The starting design was a 70-residue minibinder against a Mu transposase domain-containing protein from Holdemanella. Its first helix lay along a tyrosine-rich surface, while its second made polar contacts.

Target sequence: LYILSDFPFHIEYDHHYYSVPHIYYKQEVTLKASYFDIIICDSMNHLICTHKRAYKPYPKYITKEEHMPESHRYYYLENKMNAESYKSWAKSYGSNVYEFICKVIGTFRYEEQSYKSCNGILHMCKNNPKAFSDAAAKICLESHIYSYTDFKKMLTKLINEKKTNRSETLPEHKNIRGKSHYE

Starting binder sequence: SNLSPEERAERMEMLGFFRMYAGMFAENDIAEIRYKYGGDEQNPEMREEIRQVRERLKKRVQLAHDRLFN

Folding the sequences together gives this model.
Amino acid sequence: LYILSDFPFHIEYDHHYYSVPHIYYKQEVTLKASYFDIIICDSMNHLICTHKRAYKPYPKYITKEEHMPESHRYYYLENKMNAESYKSWAKSYGSNVYEFICKVIGTFRYEEQSYKSCNGILHMCKNNPKAFSDAAAKICLESHIYSYTDFKKMLTKLINEKKTNRSETLPEHKNIRGKSHYE
Amino acid sequence: SNLSPEERAERMEMLGFFRMYAGMFAENDIAEIRYKYGGDEQNPEMREEIRQVRERLKKRVQLAHDRLFN
Repeated sequence: LYILSDFPFHIEYDHHYYSVPHIYYKQEVTLKASYFDIIICDSMNHLICTHKRAYKPYPKYITKEEHMPESHRYYYLENKMNAESYKSWAKSYGSNVYEFICKVIGTFRYEEQSYKSCNGILHMCKNNPKAFSDAAAKICLESHIYSYTDFKKMLTKLINEKKTNRSETLPEHKNIRGKSHYE
Repeated sequence: SNLSPEERAERMEMLGFFRMYAGMFAENDIAEIRYKYGGDEQNPEMREEIRQVRERLKKRVQLAHDRLFN
């Protein structure tokens, strides 16, 4: 067996469609079915991916998000979530995260193009303390930068500064510029 | 509006991707509805639920079209 399916990068077996990494599109692959598993290998019999074998008549499409092209993910997310869902999710992390997400959506010509960025930002918020996420969003808003990359940089910086556990009191700093210790 | 041929083609492709994923989720929903009603093909409640899924799909695709070509 191999991938002959059109879009969205699924191979049919027993009335179900299993996703395969998009980089194998139009390449010959082998599907091996056992009682419990669907195993997909390349032409050299190297493992590509696995799925748990589905027997119920639904869902018909068994999709791992990481298999789709990155450019397709926001169309997938649009059908899973929409702009209001992302804004609502953002509120749970703070008013600055909410406003930041609104601004990020507004930077794209089409809202759907923002959904990959929104998803990435909010998963970072989910995996970190809310106070850090809201503070990172506030700094981004004040600096008028509205991207996933900028938010990630700012959040990482804040987390790293607090993780050193140096007190809020900085050590007496002797970095007097311009004279003795240049370079 | 004044889309170049290249811009119009790109937006048609984007709409195609949206329709495909919208269809994927709709097919999952329809399969679940059919299972809920035990495969009774003539059940009017099942038929109405499936019709509603298809109507929502049509409306979502139209909204996506309007956003891309507005």

Binder residues 14 to 25 mainly faced the target helix bearing His72, Tyr75, Tyr76 and Asn79, and residues 27 to 35 followed the target loop from Pro57 to Tyr61. All structures and changes in binding came from computation, not experiment.

The first step put phenylalanine in place of Tyr21 and threonine in place of Ala64. Tyr21 lay among target aromatics and hydrogen-bonded to target His72, while Ala64 had no lasting contact. The pair was expected to reduce affinity. Phenylalanine kept most of the packing but lost that bond and target Phe7, a plausible cause since threonine stayed off the interface.

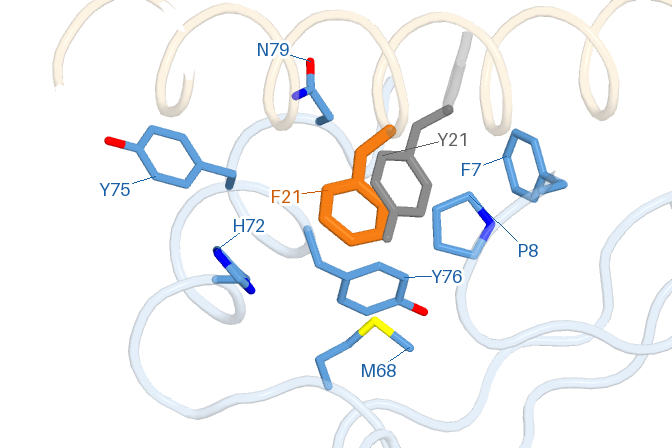
Phenylalanine (orange) in place of Tyr21 (gray), with target residues including Phe7, His72 and Tyr76 in blue. In every panel, a dashed line is a polar contact in that particular model; the text counts only contacts that most of the models share.

Next came tyrosine in place of Met14, which touched target Tyr75, and tryptophan in place of Glu32, which touched target Tyr58. Affinity was expected to fall. Both rings kept those partners and Tyr14 hydrogen-bonded to target Glu78, but binder Arg67 lost its salt bridge to that glutamate, perhaps a poor exchange.

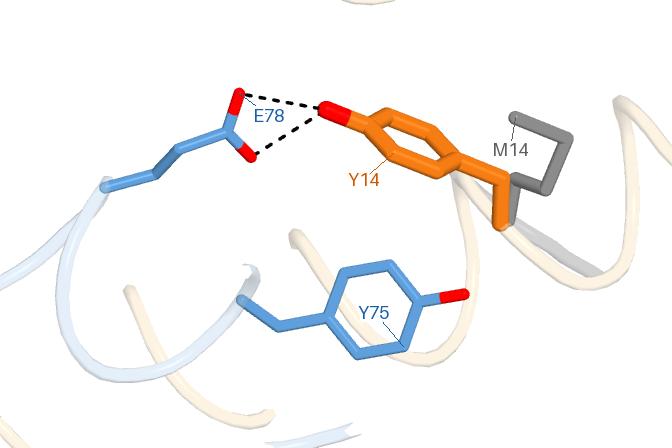
Tyrosine in place of Met14 near target Tyr75 and Glu78, with the old binder overlaid on the new pose.

Glutamine in place of Phe18 replaced a residue that rested against target Glu78 and Asn79 and bonded to the latter through its backbone. This lone mutation was expected to enhance affinity, and the variant became the parent, the basis for further steps. Gln18 met target Tyr75 and hydrogen-bonded to Asn79, suggesting that an amide suited this polar spot better than a ring.

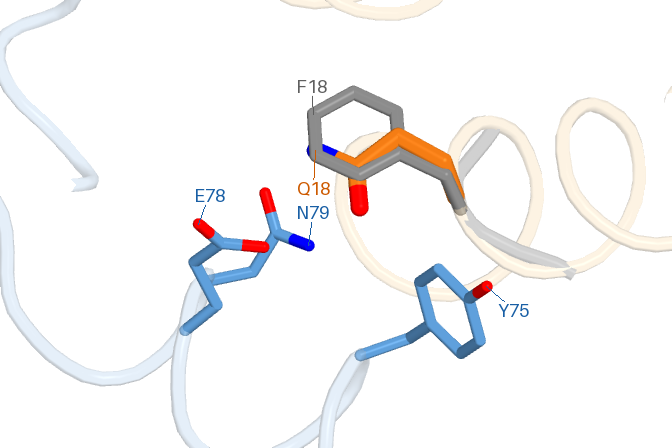
Glutamine in place of Phe18 near target Tyr75, Glu78 and Asn79, with the old binder overlaid on the new pose.

Glutamate in place of Met24, which nestled against target Phe7, Tyr61 and Tyr76, came with lysine in place of Glu45, outside the interface. A large reduction in affinity was expected. Glu24 hydrogen-bonded to target Thr63 but kept only Tyr61 among the rings, probably because a charge fitted poorly there.

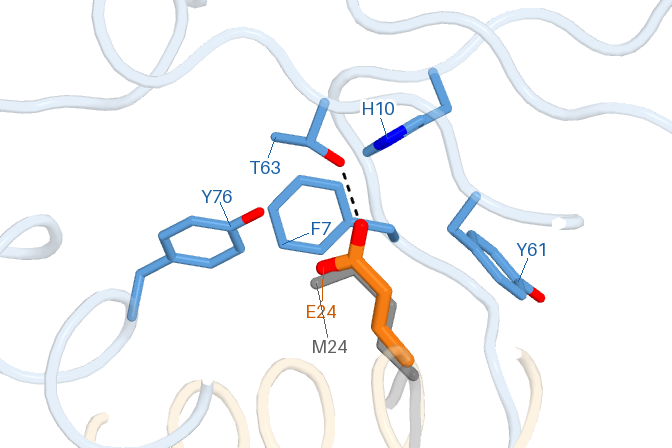
Glutamate in place of Met24 near target Phe7, Tyr61, Thr63 and Tyr76.

Isoleucine in place of Met24, at the same aromatic site, was paired with phenylalanine in place of Met14, beside target Tyr75. Together they were expected to reduce affinity sharply. Phe14 still met Tyr75, but binder Phe17 no longer did, and Ile24 lost target Tyr76. Either new shape may have disturbed the helix's seating.

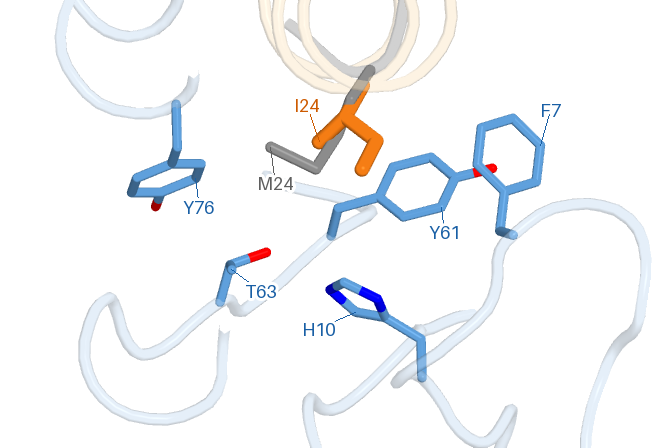
Isoleucine in place of Met24 near target Phe7, Tyr61 and Tyr76.

Another step set leucine in place of Met24 among those rings and phenylalanine in place of Leu63, which grazed target Glu112. Expected affinity hardly moved, and the parent was kept. Phe63 found no steady partner and Leu24 touched only target Tyr61, so lost ring contacts alone seemed not to explain the earlier results at position 24.

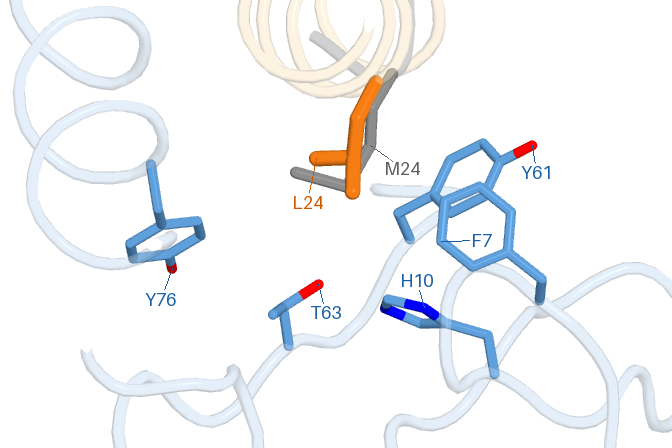
Leucine in place of Met24 near target Phe7, Tyr61 and Tyr76.

Tryptophan in place of Met14, against target Tyr75, accompanied isoleucine in place of Leu63, at the edge of target Glu112. The combination was expected to enhance affinity and became the parent. Trp14 only brushed Tyr75, whereas Ile63 settled against target Glu112 and Gln113. Binder Arg60 traded its bond to target Asn79 for one to the Met81 backbone and reached Tyr115, so closer seating of the second helix may have helped.

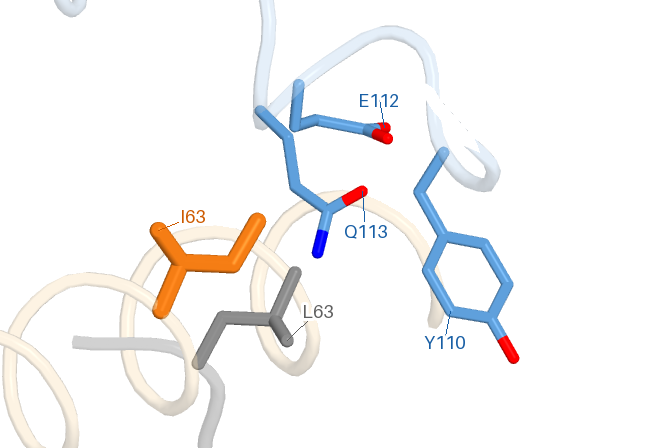
Isoleucine in place of Leu63 near target Tyr110, Glu112 and Gln113.

Aspartate in place of Glu32, beside target Tyr58, was tried with lysine in place of Arg60, which bonded to the backbones of target Glu78 and Met81 and touched Asn79, Glu112 and Tyr115. Though both preserved charge, they were expected to reduce affinity greatly. Asp32 retained Tyr58, but Lys60 made only a hydrogen bond to Asn79, and binder Ile63 lost its contacts. Lysine probably could not reproduce the network around arginine's broad guanidinium group.

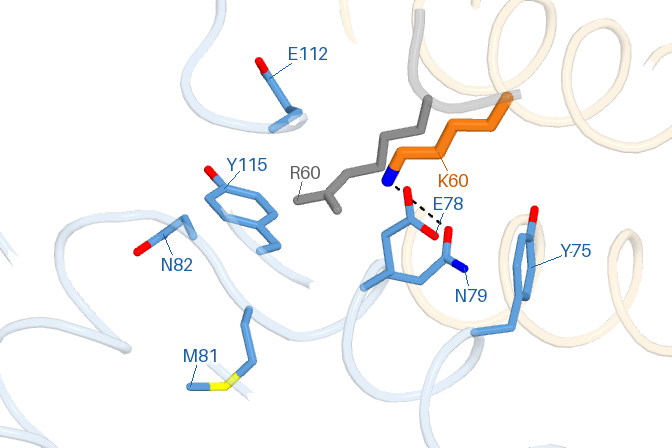
Lysine in place of Arg60 near target Glu78, Asn79, Met81 and Tyr115.

Then came methionine in place of Trp14, which skimmed target Tyr75, and arginine in place of Lys59, which lay against target Tyr110 and Glu112. Enhanced affinity was expected, and both were carried forward. Met14 regained fuller contact with Tyr75, while Arg59 kept lysine's partners and added a salt bridge to Glu112. Either could have contributed.

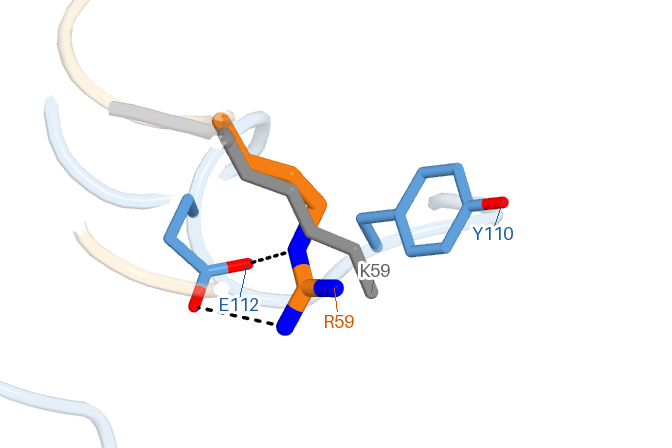
Arginine in place of Lys59 near target Tyr110 and Glu112.

Methionine in place of Phe25, which leaned on target Tyr76, Asn79 and Lys80, was combined with asparagine in place of Glu32, next to target Tyr58. This step was expected to reduce affinity substantially. Both new residues kept their partners, and although binder Met14 slipped off target Tyr75, the contacts did not clearly explain so large a change.

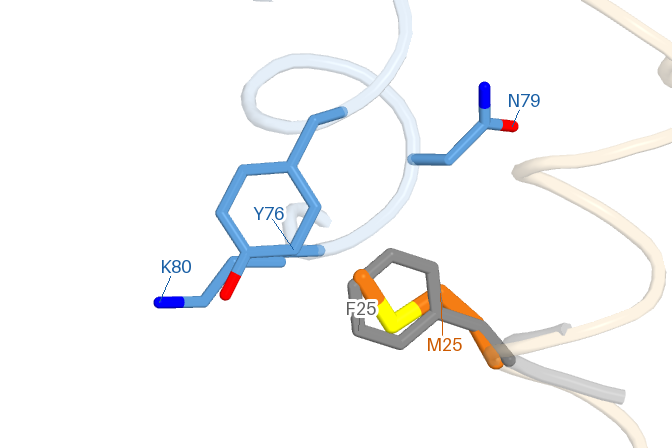
Methionine in place of Phe25 near target Tyr76, Asn79 and Lys80.

Arginine in place of Phe25, on that same patch, came with glutamate in place of Arg60, then bonded to target Asn79 and the Met81 backbone. Expected affinity dropped steeply. Arg25 bonded to the Asn79 backbone but lost the ring's packing, and Glu60 made no lasting contact, possibly repelled by target Glu78 and Glu112.

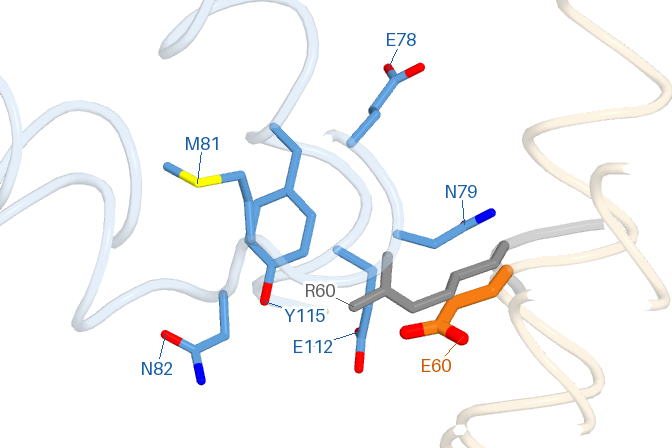
Glutamate in place of Arg60 near target Glu78, Asn79, Met81 and Glu112.

Isoleucine in place of Ala31 and arginine in place of Glu32 changed neighbours that both touched target Tyr58, with Ala31 also meeting target Lys60. Affinity was expected to stay about level, and the parent remained. Ile31 additionally reached target Pro57 and Arg32 kept Tyr58, suggesting some tolerance for bulk and reversed charge along this loop.

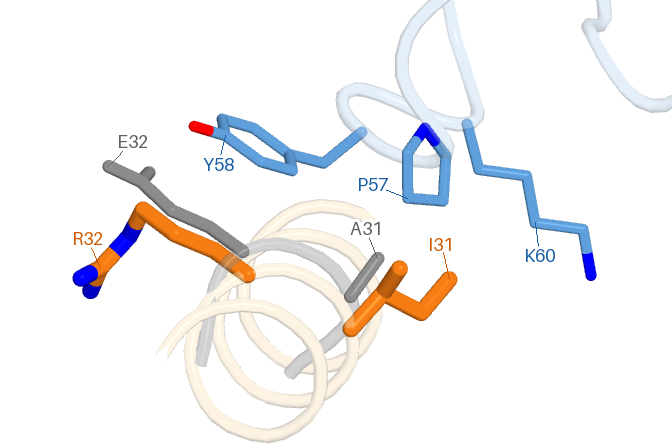
Isoleucine in place of Ala31 and arginine in place of Glu32 near target Pro57, Tyr58 and Lys60.

The following step put phenylalanine in place of Glu32, by target Tyr58, and threonine in place of Ile63, against target Glu112 and Gln113. It was expected to reduce affinity. Phe32 stayed on Tyr58, while the smaller, more polar Thr63 lost Glu112, which may have loosened the second helix's fit.

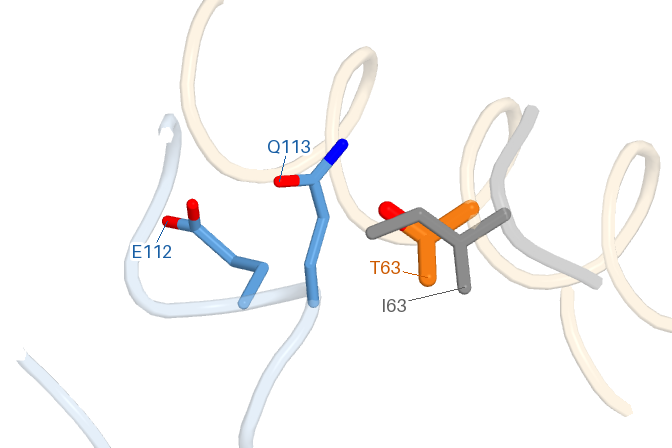
Threonine in place of Ile63 near target Glu112 and Gln113.

Methionine in place of Tyr21, which contacted target Met68, His72, Tyr75 and Tyr76, was joined by arginine in place of Ile63, beside target Glu112 and Gln113. The expected loss of affinity was large. Met21 reached target Pro8 but gave up Tyr75 and His72, hydrogen bond included, and Arg63 held only Gln113. Both helices probably fitted less well.

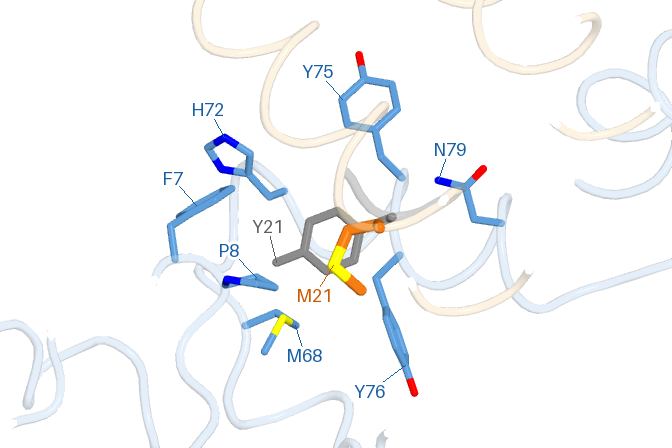
Methionine in place of Tyr21 near target Pro8, Met68, His72, Tyr75 and Tyr76.

Tyrosine went in place of both Met24, then touching target Tyr61 and Tyr76, and Arg59, salt-bridged to target Glu112. These mutations were expected to reduce affinity severely. Tyr24 added target Phe7 and a hydrogen bond to Thr63, but Tyr59 could not form the salt bridge, and binder Ile63 lost its contacts. Those losses, or the bulk at position 24, may have outweighed the gains.

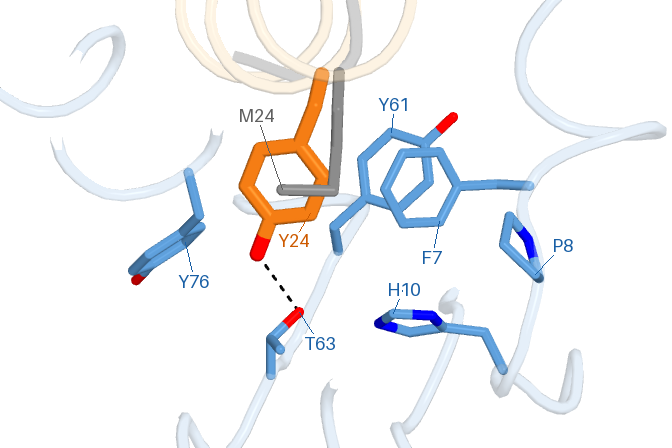
Tyrosine in place of Met24 near target Phe7, Tyr61, Thr63 and Tyr76.

Valine was put in place of both Gln18, which touched target Tyr75 and bonded to Asn79, and Tyr35, which rested on target Pro57 and Tyr58. Greatly reduced affinity was expected. The valines kept the packing partners, but neither Val18 nor binder Arg60 bonded to Asn79. The missing bonds and smaller surface at position 35 were both plausible causes.

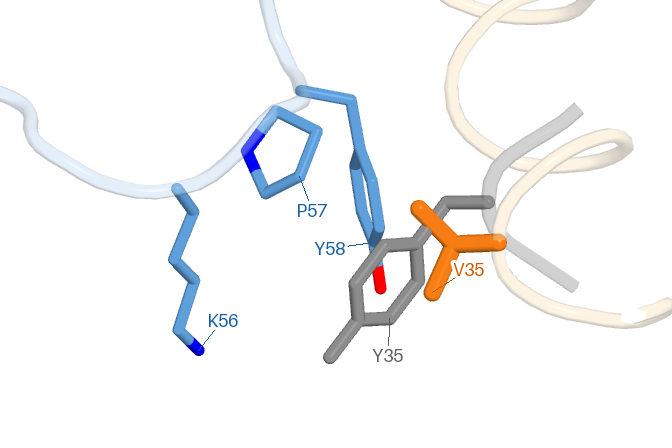
Valine in place of Tyr35 near target Lys56, Pro57 and Tyr58.

The best design overall carried glutamine in place of Phe18, arginine in place of Lys59 and isoleucine in place of Leu63, with Met14 restored. Together these were expected to enhance affinity greatly over the start, and the interface was modelled with confidence.

Final binder sequence: SNLSPEERAERMEMLGFQRMYAGMFAENDIAEIRYKYGGDEQNPEMREEIRQVRERLKRRVQIAHDRLFN

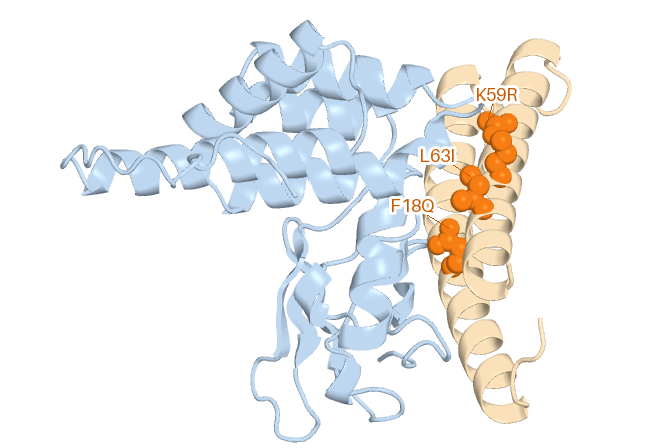
The final complex, with the target pale blue, the binder pale orange and side chains differing from the start as orange spheres.

On the binder's first helix, the predictions favored glutamine at 18 to bond with target Asn79, tyrosine at 21 to bond with target His72, methionine or perhaps leucine at 24, and aromatic rings at 25 and 35. Methionine sufficed at 14. On the second helix, they favored arginine at 59 for target Glu112, arginine at 60 for target Asn79 and the Met81 backbone, and isoleucine at 63 against target Glu112 and Gln113. They weighed against charge at 24 or 25, isoleucine or tyrosine at 24, lysine or glutamate at 60, and polar residues at 63. Only glutamine at 18 was tested alone, so the other preferences were inferred from paired mutations.